Mutating an antibody Fv against UPF0235 protein BW33_00218

The target, UPF0235 protein BW33_00218 from Pseudomonadota (residues unprefixed): MSWFRWDGDDLILECHLQPAARSDDFAGLHGDRLKIRLTAPPVEGKANAYLMGFLAKAFGVSKSQVSLLSGELNRQKRVKICSPKKLPELPDLARPV

The starting Fv (heavy chain H: and light chain L:, each numbered sequentially): VH: EVQLVESGGGLVQPGGSLRLSCAASGFTFSNYYMHWVRQAPGKGLEWVARILPSDGDTRYADSVKGRFTISADTSKNTAYLQMNSLRAEDTAVYYCSRGLGGWIEVLDVWGQGTLVTVSS VL: DIQMTQSPSSLSASVGDRVTITCRASQDIDDELAWYQQKPGKAPKLLIYSADRLQSGVPSRFSGSRSGTDFTLTISSLQPEDFATYYCQQDDGYPLTFGQGTKVEIK

Folding the sequences together gives this model.
């Protein structure tokens, strides 16, 4: 399985989150998911908002272009990024041909 | 105040089935990972399975995939482990455990354990 | 699977001694490492999570540290109630895996 897919111009990510980490960054692949470290403490949904902000910055979009498709309370999350303006350097990630 | 109580252990023959229950109280059940961890007599700990009750997401150890099913009933605040095609190596005390919360899966609260013996 | 190699398998120490238990992961697991204490006939108890974070209610003589894939549990001044078996566990990847355990005996 792939950690990402394109839905038209939108990017769908399968993510594995580590909260309360020492840095905010991408940590490579973790099984068939992209591991993401977040410094945010895992308190009452604040970590979700923090994740949306991190992804928005990384993909060059506004927070309103990042939505959580599944995993509200789960470290396993599916996230949609509407029309990403830039792609970080991540395994096999490229725009569709 | 936070409690987990396992039940359903017992003696069963190889190839048999058994269903373990874990009754939870003192917390919002659907918000926490629920795990099963087993310990064979005189041996170390082995993680078996976990579920997040709010979304039904499940994960299993390779040794039990296809034979065991973890589930949860949020109306009863209870997690279950359905164990089919039991083998002698499944003999263990089975602990129910709750994740710490906030996406952290470490095992914060543990029940007392229930013994499963698989023997002819 | 991520293998956790724990050492030593057992040790004996006197009350007041500094005790160190190590755990090595077979691959990078970031800080996603927990330590548990288990007394005979009892369920395990969480001591440390995220490599170095002390669980609520756990005495401050317990601490954790990380160097790369090597993790250490330290008891700064061993007490009689610290007689137990200690386990590390990674929660970075599935299956979640435990070390083999370290039995601590009080002389």
């Amino acid at each position: 399985m792939s950690w990402f897919r394109w839905d038209g111009d939108d990017l769908i990510l399968e993510c594995h989150l580590q909260p309360a980490a020492r840095s905010d960054d991408f940590a490579g692949l973790h099984g068939d998911r992209l591991k993401i470290r977040l410094t945010a403490p895992p308190v009452e949904g604040k970590a979700n908002a923090y994740l949306m902000g991190f992804l928005a910055k990384a993909f060059g979009v506004s927070k309103s272009q990042v939505s959580l498709l599944s995993g509200e309370l789960n470290r396993q999350k599916r996230v949609k990024i509407c029309s990403p303006k830039k792609l970080p350097e991540l395994p096999d990630l490229a725009r569709p041909v | 105040e936070v409690q987990l109580v396992e039940s359903g252990g017992g003696l069963v023959q190889p190839g048999g089935s058994l269903r373990l229950s874990c009754a939870a109280s003192g917390f919002t059940f659907s918000n926490y990972y629920m795990h099963w961890v087993r310990q064979a007599p005189g041996k170390g700990l082995e993680w078996v399975a976990r579920i997040l009750p709010s979304d039904g997401d499940t994960r299993y150890a390779d040794s039990v995939k296809g034979r065991f099913t973890i589930s949860a009933d949020t109306s009863k605040n209870t997690a279950y482990l359905q164990m089919n095609s039991l083998r002698a190596e499944d003999t263990a005390v089975y602990y129910c455990s709750r994740g710490l919360g906030g996406w952290i899966e470490v095992l914060d609260v543990w029940g007392q354990g229930t013994l499963v013996t698989v023997s002819s | 699977d991520i293998q956790m190699t724990q050492s030593p398998s057992s040790l004996s120490a006197s009350v007041g001694d500094r005790v160190t238990i190590t755990c090595r992961a077979s691959q990078d697991i970031d800080d996603e490492l927990a330590w548990y204490q288990q007394k005979p006939g009892k369920a395990p108890k969480l001591l440390i999570y995220s490599a170095d974070r002390l669980q609520s209610g756990v005495p401050s003589r317990f601490s954790g540290s990380r160097s790369g894939t090597d993790f250490t549990l330290t008891i700064s001044s061993l007490q009689p109630e610290d007689f137990a078996t200690y386990y590390c566990q990674q929660d970075d990847g599935y299956p979640l895996t435990f070390g083999q355990g370290t039995k601590v005996e009080i002389k």

All structures and changes in binding were computed, and none was checked by experiment.

1. The first mutant was H:S30G+L:Y94D. H:S30 in CDR-H1 had no lasting target contact, and L:Y94 in CDR-L3 only grazed R75 and Q76. Were the binder to take on these swaps, the predicted result would be a large loss of binding. The mutant could not be placed reliably on the target, and it was dropped. Such thin contacts did not explain the loss, though either residue may have supported its own loop.

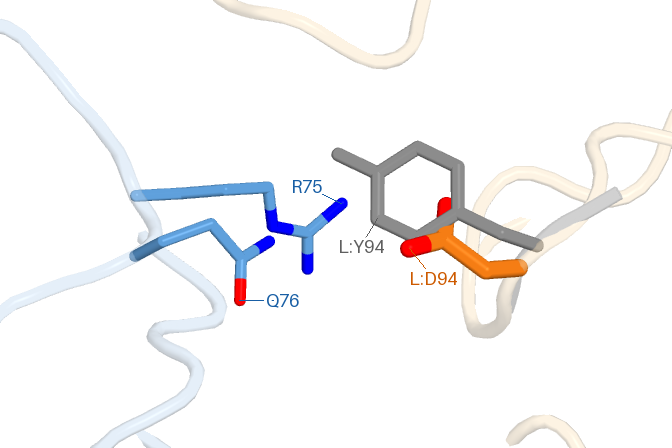
L:Y94D laid onto the earlier pose beside R75 and Q76, with the old side chain gray, the new one orange and target residues blue. Throughout, dashed lines are the polar contacts of just the one model drawn; only those that persist from model to model count as bonds in the text.

2. In H:L52I+H:G102V, the CDR-H2 leucine had rested against L73 and N74, while the CDR-H3 glycine had brushed P19 and P42. Scoring the pair suggested far poorer binding. No dependable pose emerged, and the starting design remained the current lead. Both new side chains branch at the beta carbon, so either might have crowded its neighbors or strained its loop.

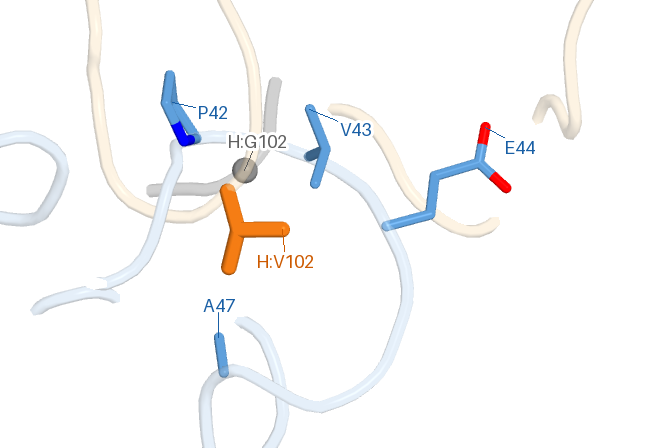
H:G102V with target P42, V43, E44 and A47.

3. H:N31R+L:D52W replaced a CDR-H1 asparagine that skimmed L73 and a CDR-L2 aspartate with no regular partner. This mutant's predicted affinity was higher than the starting design's, and it became the current lead. H:R31 lay against E44 and L73 and formed a salt bridge with E44, while L:W52 leaned on R22. H:W103 also reached L73, and L:D30 gained a hydrogen bond to Q18. Both swaps plausibly helped, since arginine complements an acidic loop and an indole offers a broad face to an arginine.

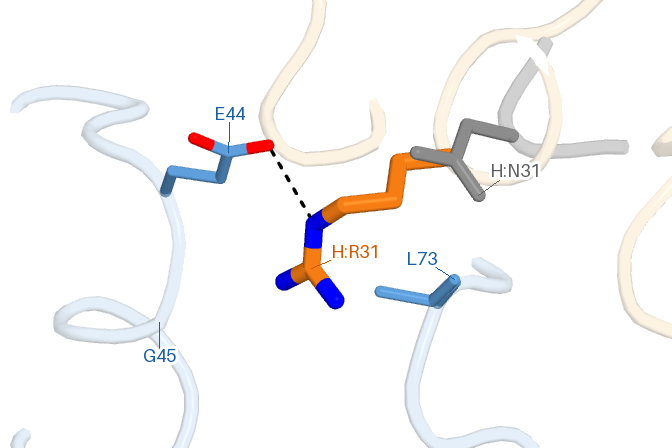
H:N31R with target E44, G45 and L73.

4. Next came H:Y33L+L:D30R. H:Y33 in CDR-H1 had hydrogen-bonded to N74 and the R75 backbone. L:D30 in CDR-L1 had hydrogen-bonded to Q18 and formed salt bridges with K35 and R37. The model suggested that these swaps severely hindered recognition, and the mutant was discarded without a credible pose. Leucine lacks the tyrosine hydroxyl, and arginine would put positive charge beside basic strand residues, so either could have been responsible.

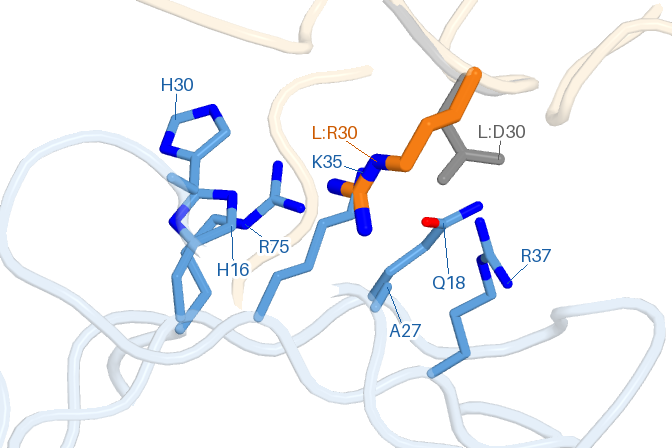
L:D30R laid onto the earlier pose near Q18, K35 and R37.

5. H:D55Y+L:W52L altered a CDR-H2 aspartate hydrogen-bonded to N74 and the tryptophan lying against R22. With these in place, the binder was expected to bind less well, and neither was kept. H:Y55 contacted L73 and hydrogen-bonded to the backbone of E72 and L73, and L:L52 still touched R22. However, H:W103 lost L73, and L:R66 came close to the like-charged R22. That repulsion, or the loss of the aromatic face, may have outweighed the tyrosine's new bonds.

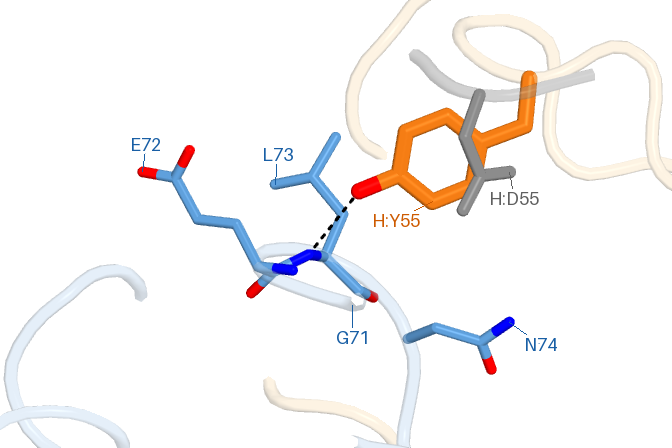
H:D55Y with target E72, L73 and N74.

6. H:R31Y+L:R53F exchanged arginines for aromatics. H:R31 had been paired with E44, and L:R53 in CDR-L2 had rested on A20 and hydrogen-bonded to its backbone. Adopting both would, by prediction, weaken binding, so the current lead stood. H:Y31 still covered E44 and L73 but could not form the salt bridge, L:F53 hardly reached A20, and L:D31 lost its salt bridge to R22. Ring packing was apparently a poor substitute for these polar interactions.

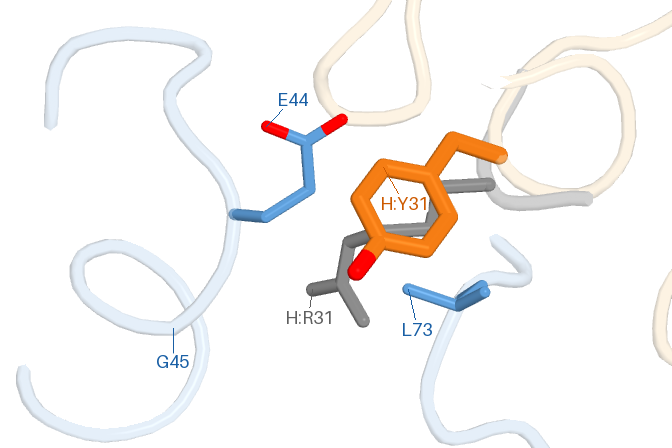
H:R31Y with target E44, G45 and L73.

7. H:D55S+H:D57E changed neighboring CDR-H2 aspartates, both hydrogen-bonded to N74. The calculation pointed to better binding, and this mutant became the current lead. H:E57 kept the bond to N74, while H:S55 had no stable contact. Elsewhere, H:E105 formed a salt bridge with R75, and H:L100 and L:Y49 met P42. Against that, H:Y33 lost its bond to the R75 backbone, H:L52 left N74 and H:W103 left L38. One longer carboxylate may have served N74 well enough while letting the Fv settle differently.

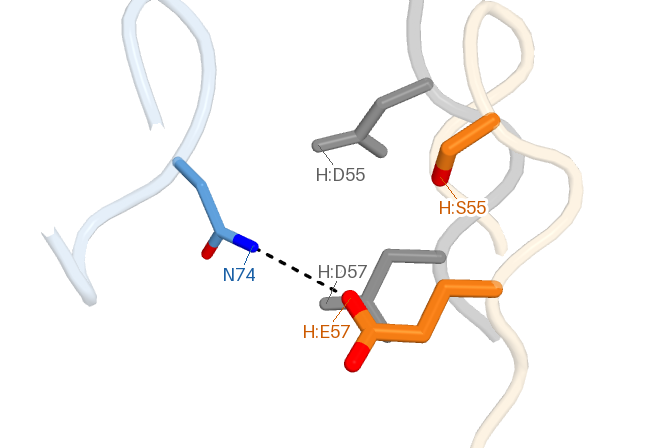
H:D57E and H:D55S with target N74.

8. Both swaps of H:G101N+H:E105F fell in CDR-H3, where the glycine had lightly touched P42 and E44 and the glutamate had paired with R75. Modelled affinity was lower than the current lead's, and the mutant was set aside. H:N101 hydrogen-bonded to the P42 backbone, H:F105 lay against R75, and H:G102 gained a backbone bond to R75. H:W103 shifted from L73 and N74 toward L38 and N48, and H:L100 lost P42. The new contacts perhaps failed to repay the lost charge pair.

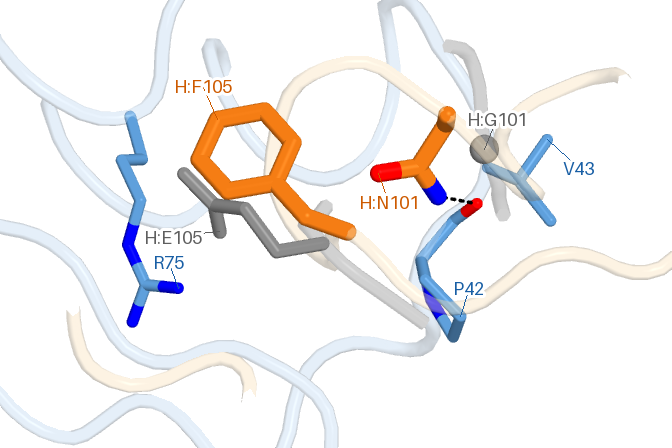
H:G101N and H:E105F with target P42, V43 and R75.

9. L:D30E+L:D31L changed adjacent CDR-L1 aspartates, the first salt-bridged to K35 and R37, the second to R22. The model indicated greatly impaired recognition and found no convincing placement, so the current lead was unchanged. Leucine removed the charge facing R22. Glutamate kept the charge facing K35 and R37, but its extra length may have spoiled the geometry.

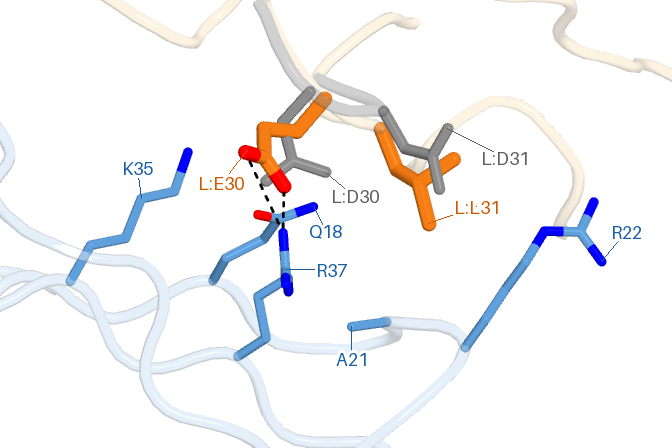
L:D30E and L:D31L with target Q18, R22, K35 and R37.

10. L:D30S+L:D91T replaced the aspartate facing K35 and R37 and a CDR-L3 aspartate then salt-bridged to R75. The resulting binder was predicted to bind far worse and was rejected. L:S30 hydrogen-bonded to Q18 and L:T91 to the R75 backbone, but the salt bridges at both positions were gone. H:E57 also lost N74, and H:W103 slid from L17 and A47 toward P42. Neutral hydroxyls seemed unable to anchor the light chain on this basic surface.

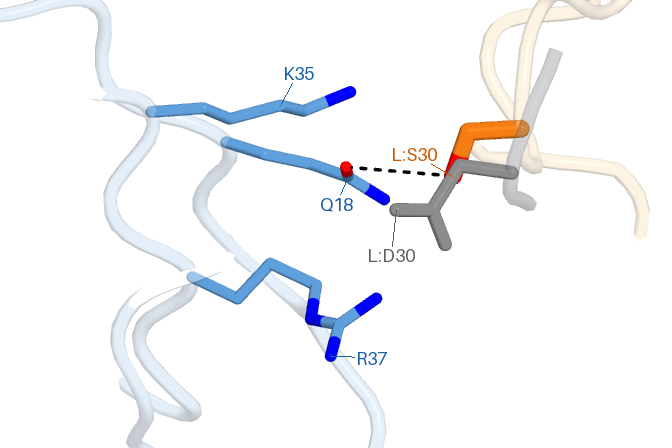
L:D30S with target Q18, K35 and R37.

11. In H:R31D+L:E32D, the arginine had by now paired with both E44 and E72, while the CDR-L1 glutamate had touched Q18 and bridged K35 and R75. Making these swaps would bring a steep drop in computed binding. The mutant had no trustworthy pose and went no further. H:D31 would face like charges, and the shorter L:D32 might not span its basic partners.

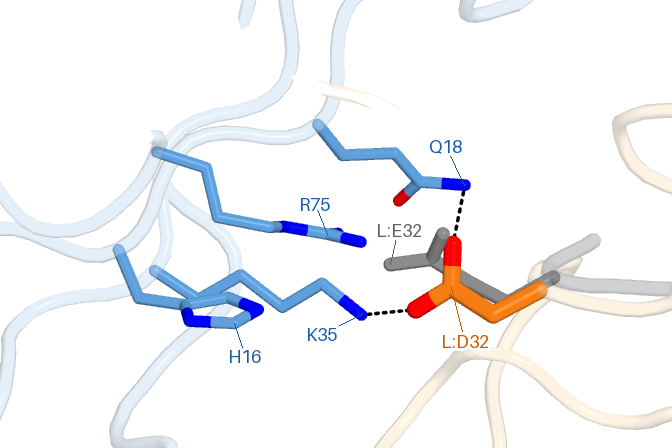
L:E32D with target H16, Q18, K35 and R75.

12. H:G99I+H:G102P replaced CDR-H3 glycines, neither in steady contact with the target in the current lead. Scoring suggested improved binding, and the mutant took over as the current lead. H:I99 made no lasting contact, but H:P102 nestled against P42, V43 and E44. H:W103 left L73 and N74, gained L38 and L51, and hydrogen-bonded to N48 in the helix, while H:I104 lost P19. Proline may have fixed a favorable turn in a way the earlier valine could not, although H:I99 could also have shaped the loop.

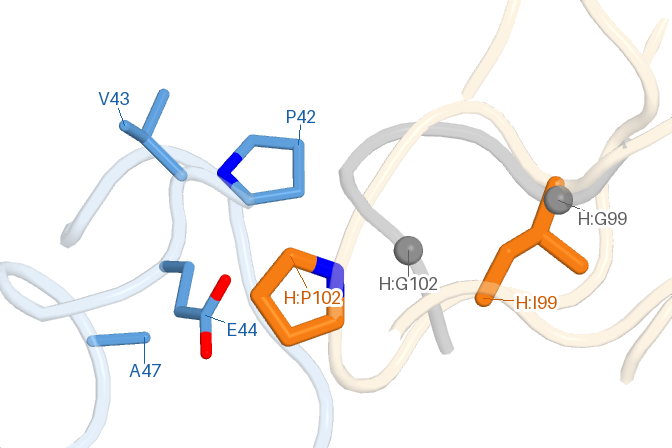
H:G102P and H:G99I, with the old binder laid onto the new pose, near P42, V43, E44 and A47.

13. H:S30Y+L:D30F put rings in place of a serine with no regular contact and the aspartate engaging Q18, K35 and R37. Affinity was predicted to be much lower than the current lead's, and the swaps were abandoned. H:Y30 found no partner, and L:F30 merely lay against K35, although L:D92 gained packing with target H30. The missing salt bridges and Q18 hydrogen bond were the likeliest cause.

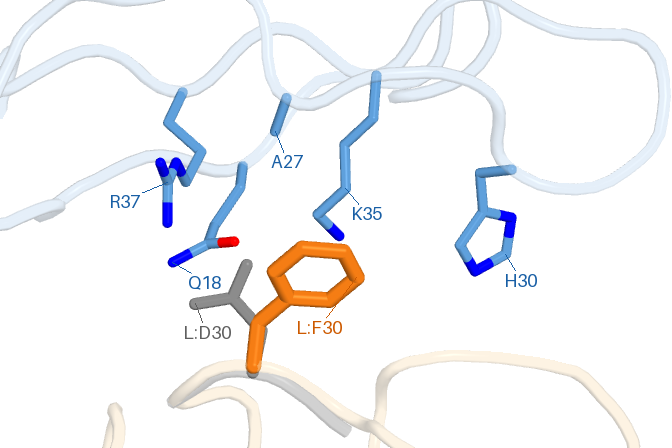
L:D30F with target Q18, H30, K35 and R37.

14. L:D30N+L:D91I changed the same CDR-L1 aspartate along with L:D91, which now bonded to R75 through its backbone. The model suggested that this hindered recognition, so the current lead stayed. L:I91 preserved the backbone bond, and L:N30 kept the Q18 hydrogen bond but lost the salt bridges to K35 and R37. Since asparagine is close to aspartate in shape, this implicated the charge, though a cost from L:I91 could not be excluded.

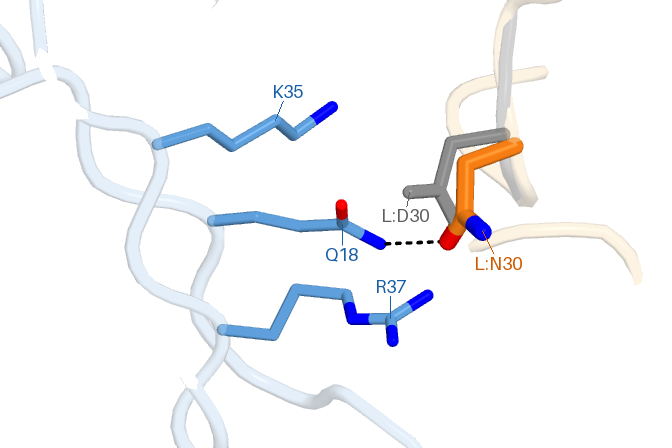
L:D30N with target Q18, K35 and R37.

15. H:E105D+L:R53T shortened the glutamate resting on R75 and the arginine hydrogen-bonded to the backbone of A20 and A21. So altered, the binder was expected to bind worse, and it was not retained. H:D105 formed a salt bridge with R75 and L:Y49 touched P42, but L:T53 lost hold of the target and L:D30 lost its bond to Q18. Threonine was probably too short to reach the A20 loop.

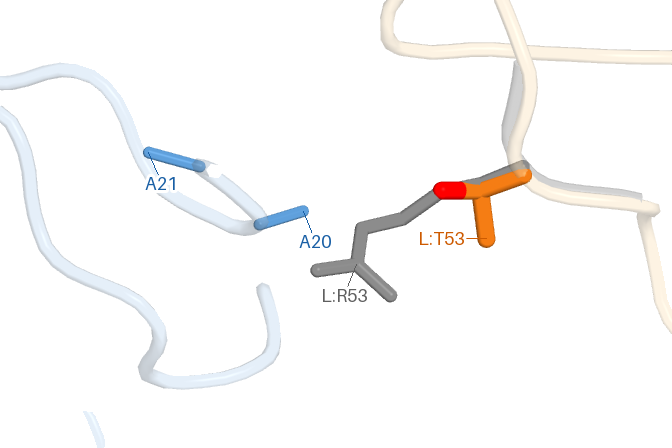
L:R53T with target A20 and A21.

16. H:R31N+H:W103Y restored the original CDR-H1 asparagine in place of the arginine paired with E44 and E72. It also replaced the tryptophan lodged among L17, P19, L38, A47, N48, L51, R75 and K77. The predicted consequence was weaker binding, and the current lead was kept. H:N31 hydrogen-bonded to E44, without the salt bridges. H:Y103 retained the N48 bond but no longer reached L17, L38 or L51, and H:E57 lost N74. The smaller ring probably underfilled the pocket, adding to the cost of the lost charge.

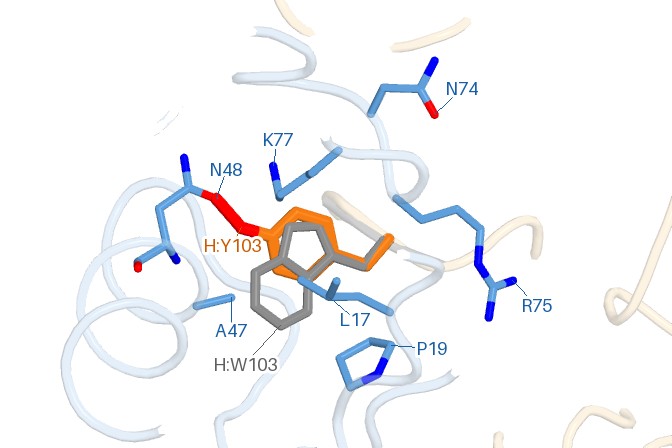
H:W103Y with target L17, P19, A47, N48, R75 and K77.

The best design overall was the mutant from trial 12, carrying H:N31R+H:D55S+H:D57E+H:G99I+H:G102P+L:D52W. It had a confidently modelled interface and was predicted to bind far better than the start.

Its sequence: VH: EVQLVESGGGLVQPGGSLRLSCAASGFTFSRYYMHWVRQAPGKGLEWVARILPSSGETRYADSVKGRFTISADTSKNTAYLQMNSLRAEDTAVYYCSRILGPWIEVLDVWGQGTLVTVSS VL: DIQMTQSPSSLSASVGDRVTITCRASQDIDDELAWYQQKPGKAPKLLIYSAWRLQSGVPSRFSGSRSGTDFTLTISSLQPEDFATYYCQQDDGYPLTFGQGTKVEIK

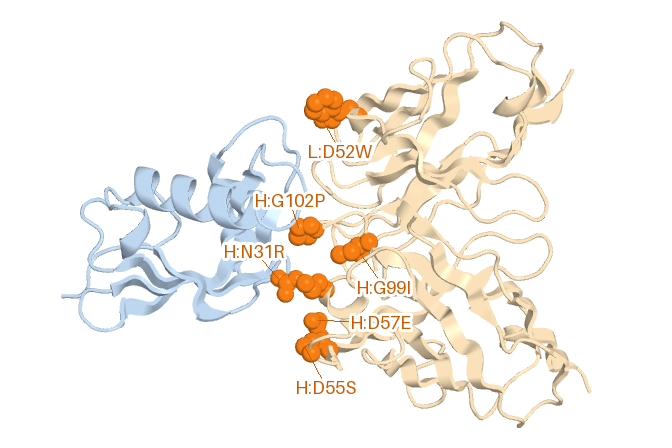
The whole final complex, with the target pale blue, the binder pale orange and side chains that differ from the start as orange spheres.

Because the swaps came in pairs, each preference below is an inference. At the center, the predictions favored a large aromatic, H:W103, reaching the leucines between the target's strands and helix, with H:P102 beside it against P42, V43 and E44. On the basic face they favored carboxylates: L:D30 for K35 and R37, L:D31 for R22, L:E32 for K35 and R75, and H:E105 near R75. The acidic E44 and E72 suited the opposite charge, H:R31. N74 suited hydrogen-bonding partners, H:Y33 and H:E57, with H:L52 against neighboring L73. The loop from A20 to R22 suited a long donor at L:R53 and a broad ring at L:W52.

The predictions argued against neutralizing or reversing these charges, shrinking H:W103 or L:R53, and trading salt bridges for aromatic packing. Even charge-preserving changes of length at L:D30 and L:E32 appeared only in mutants predicted to be far worse, and every mutant that replaced L:D30 fell behind.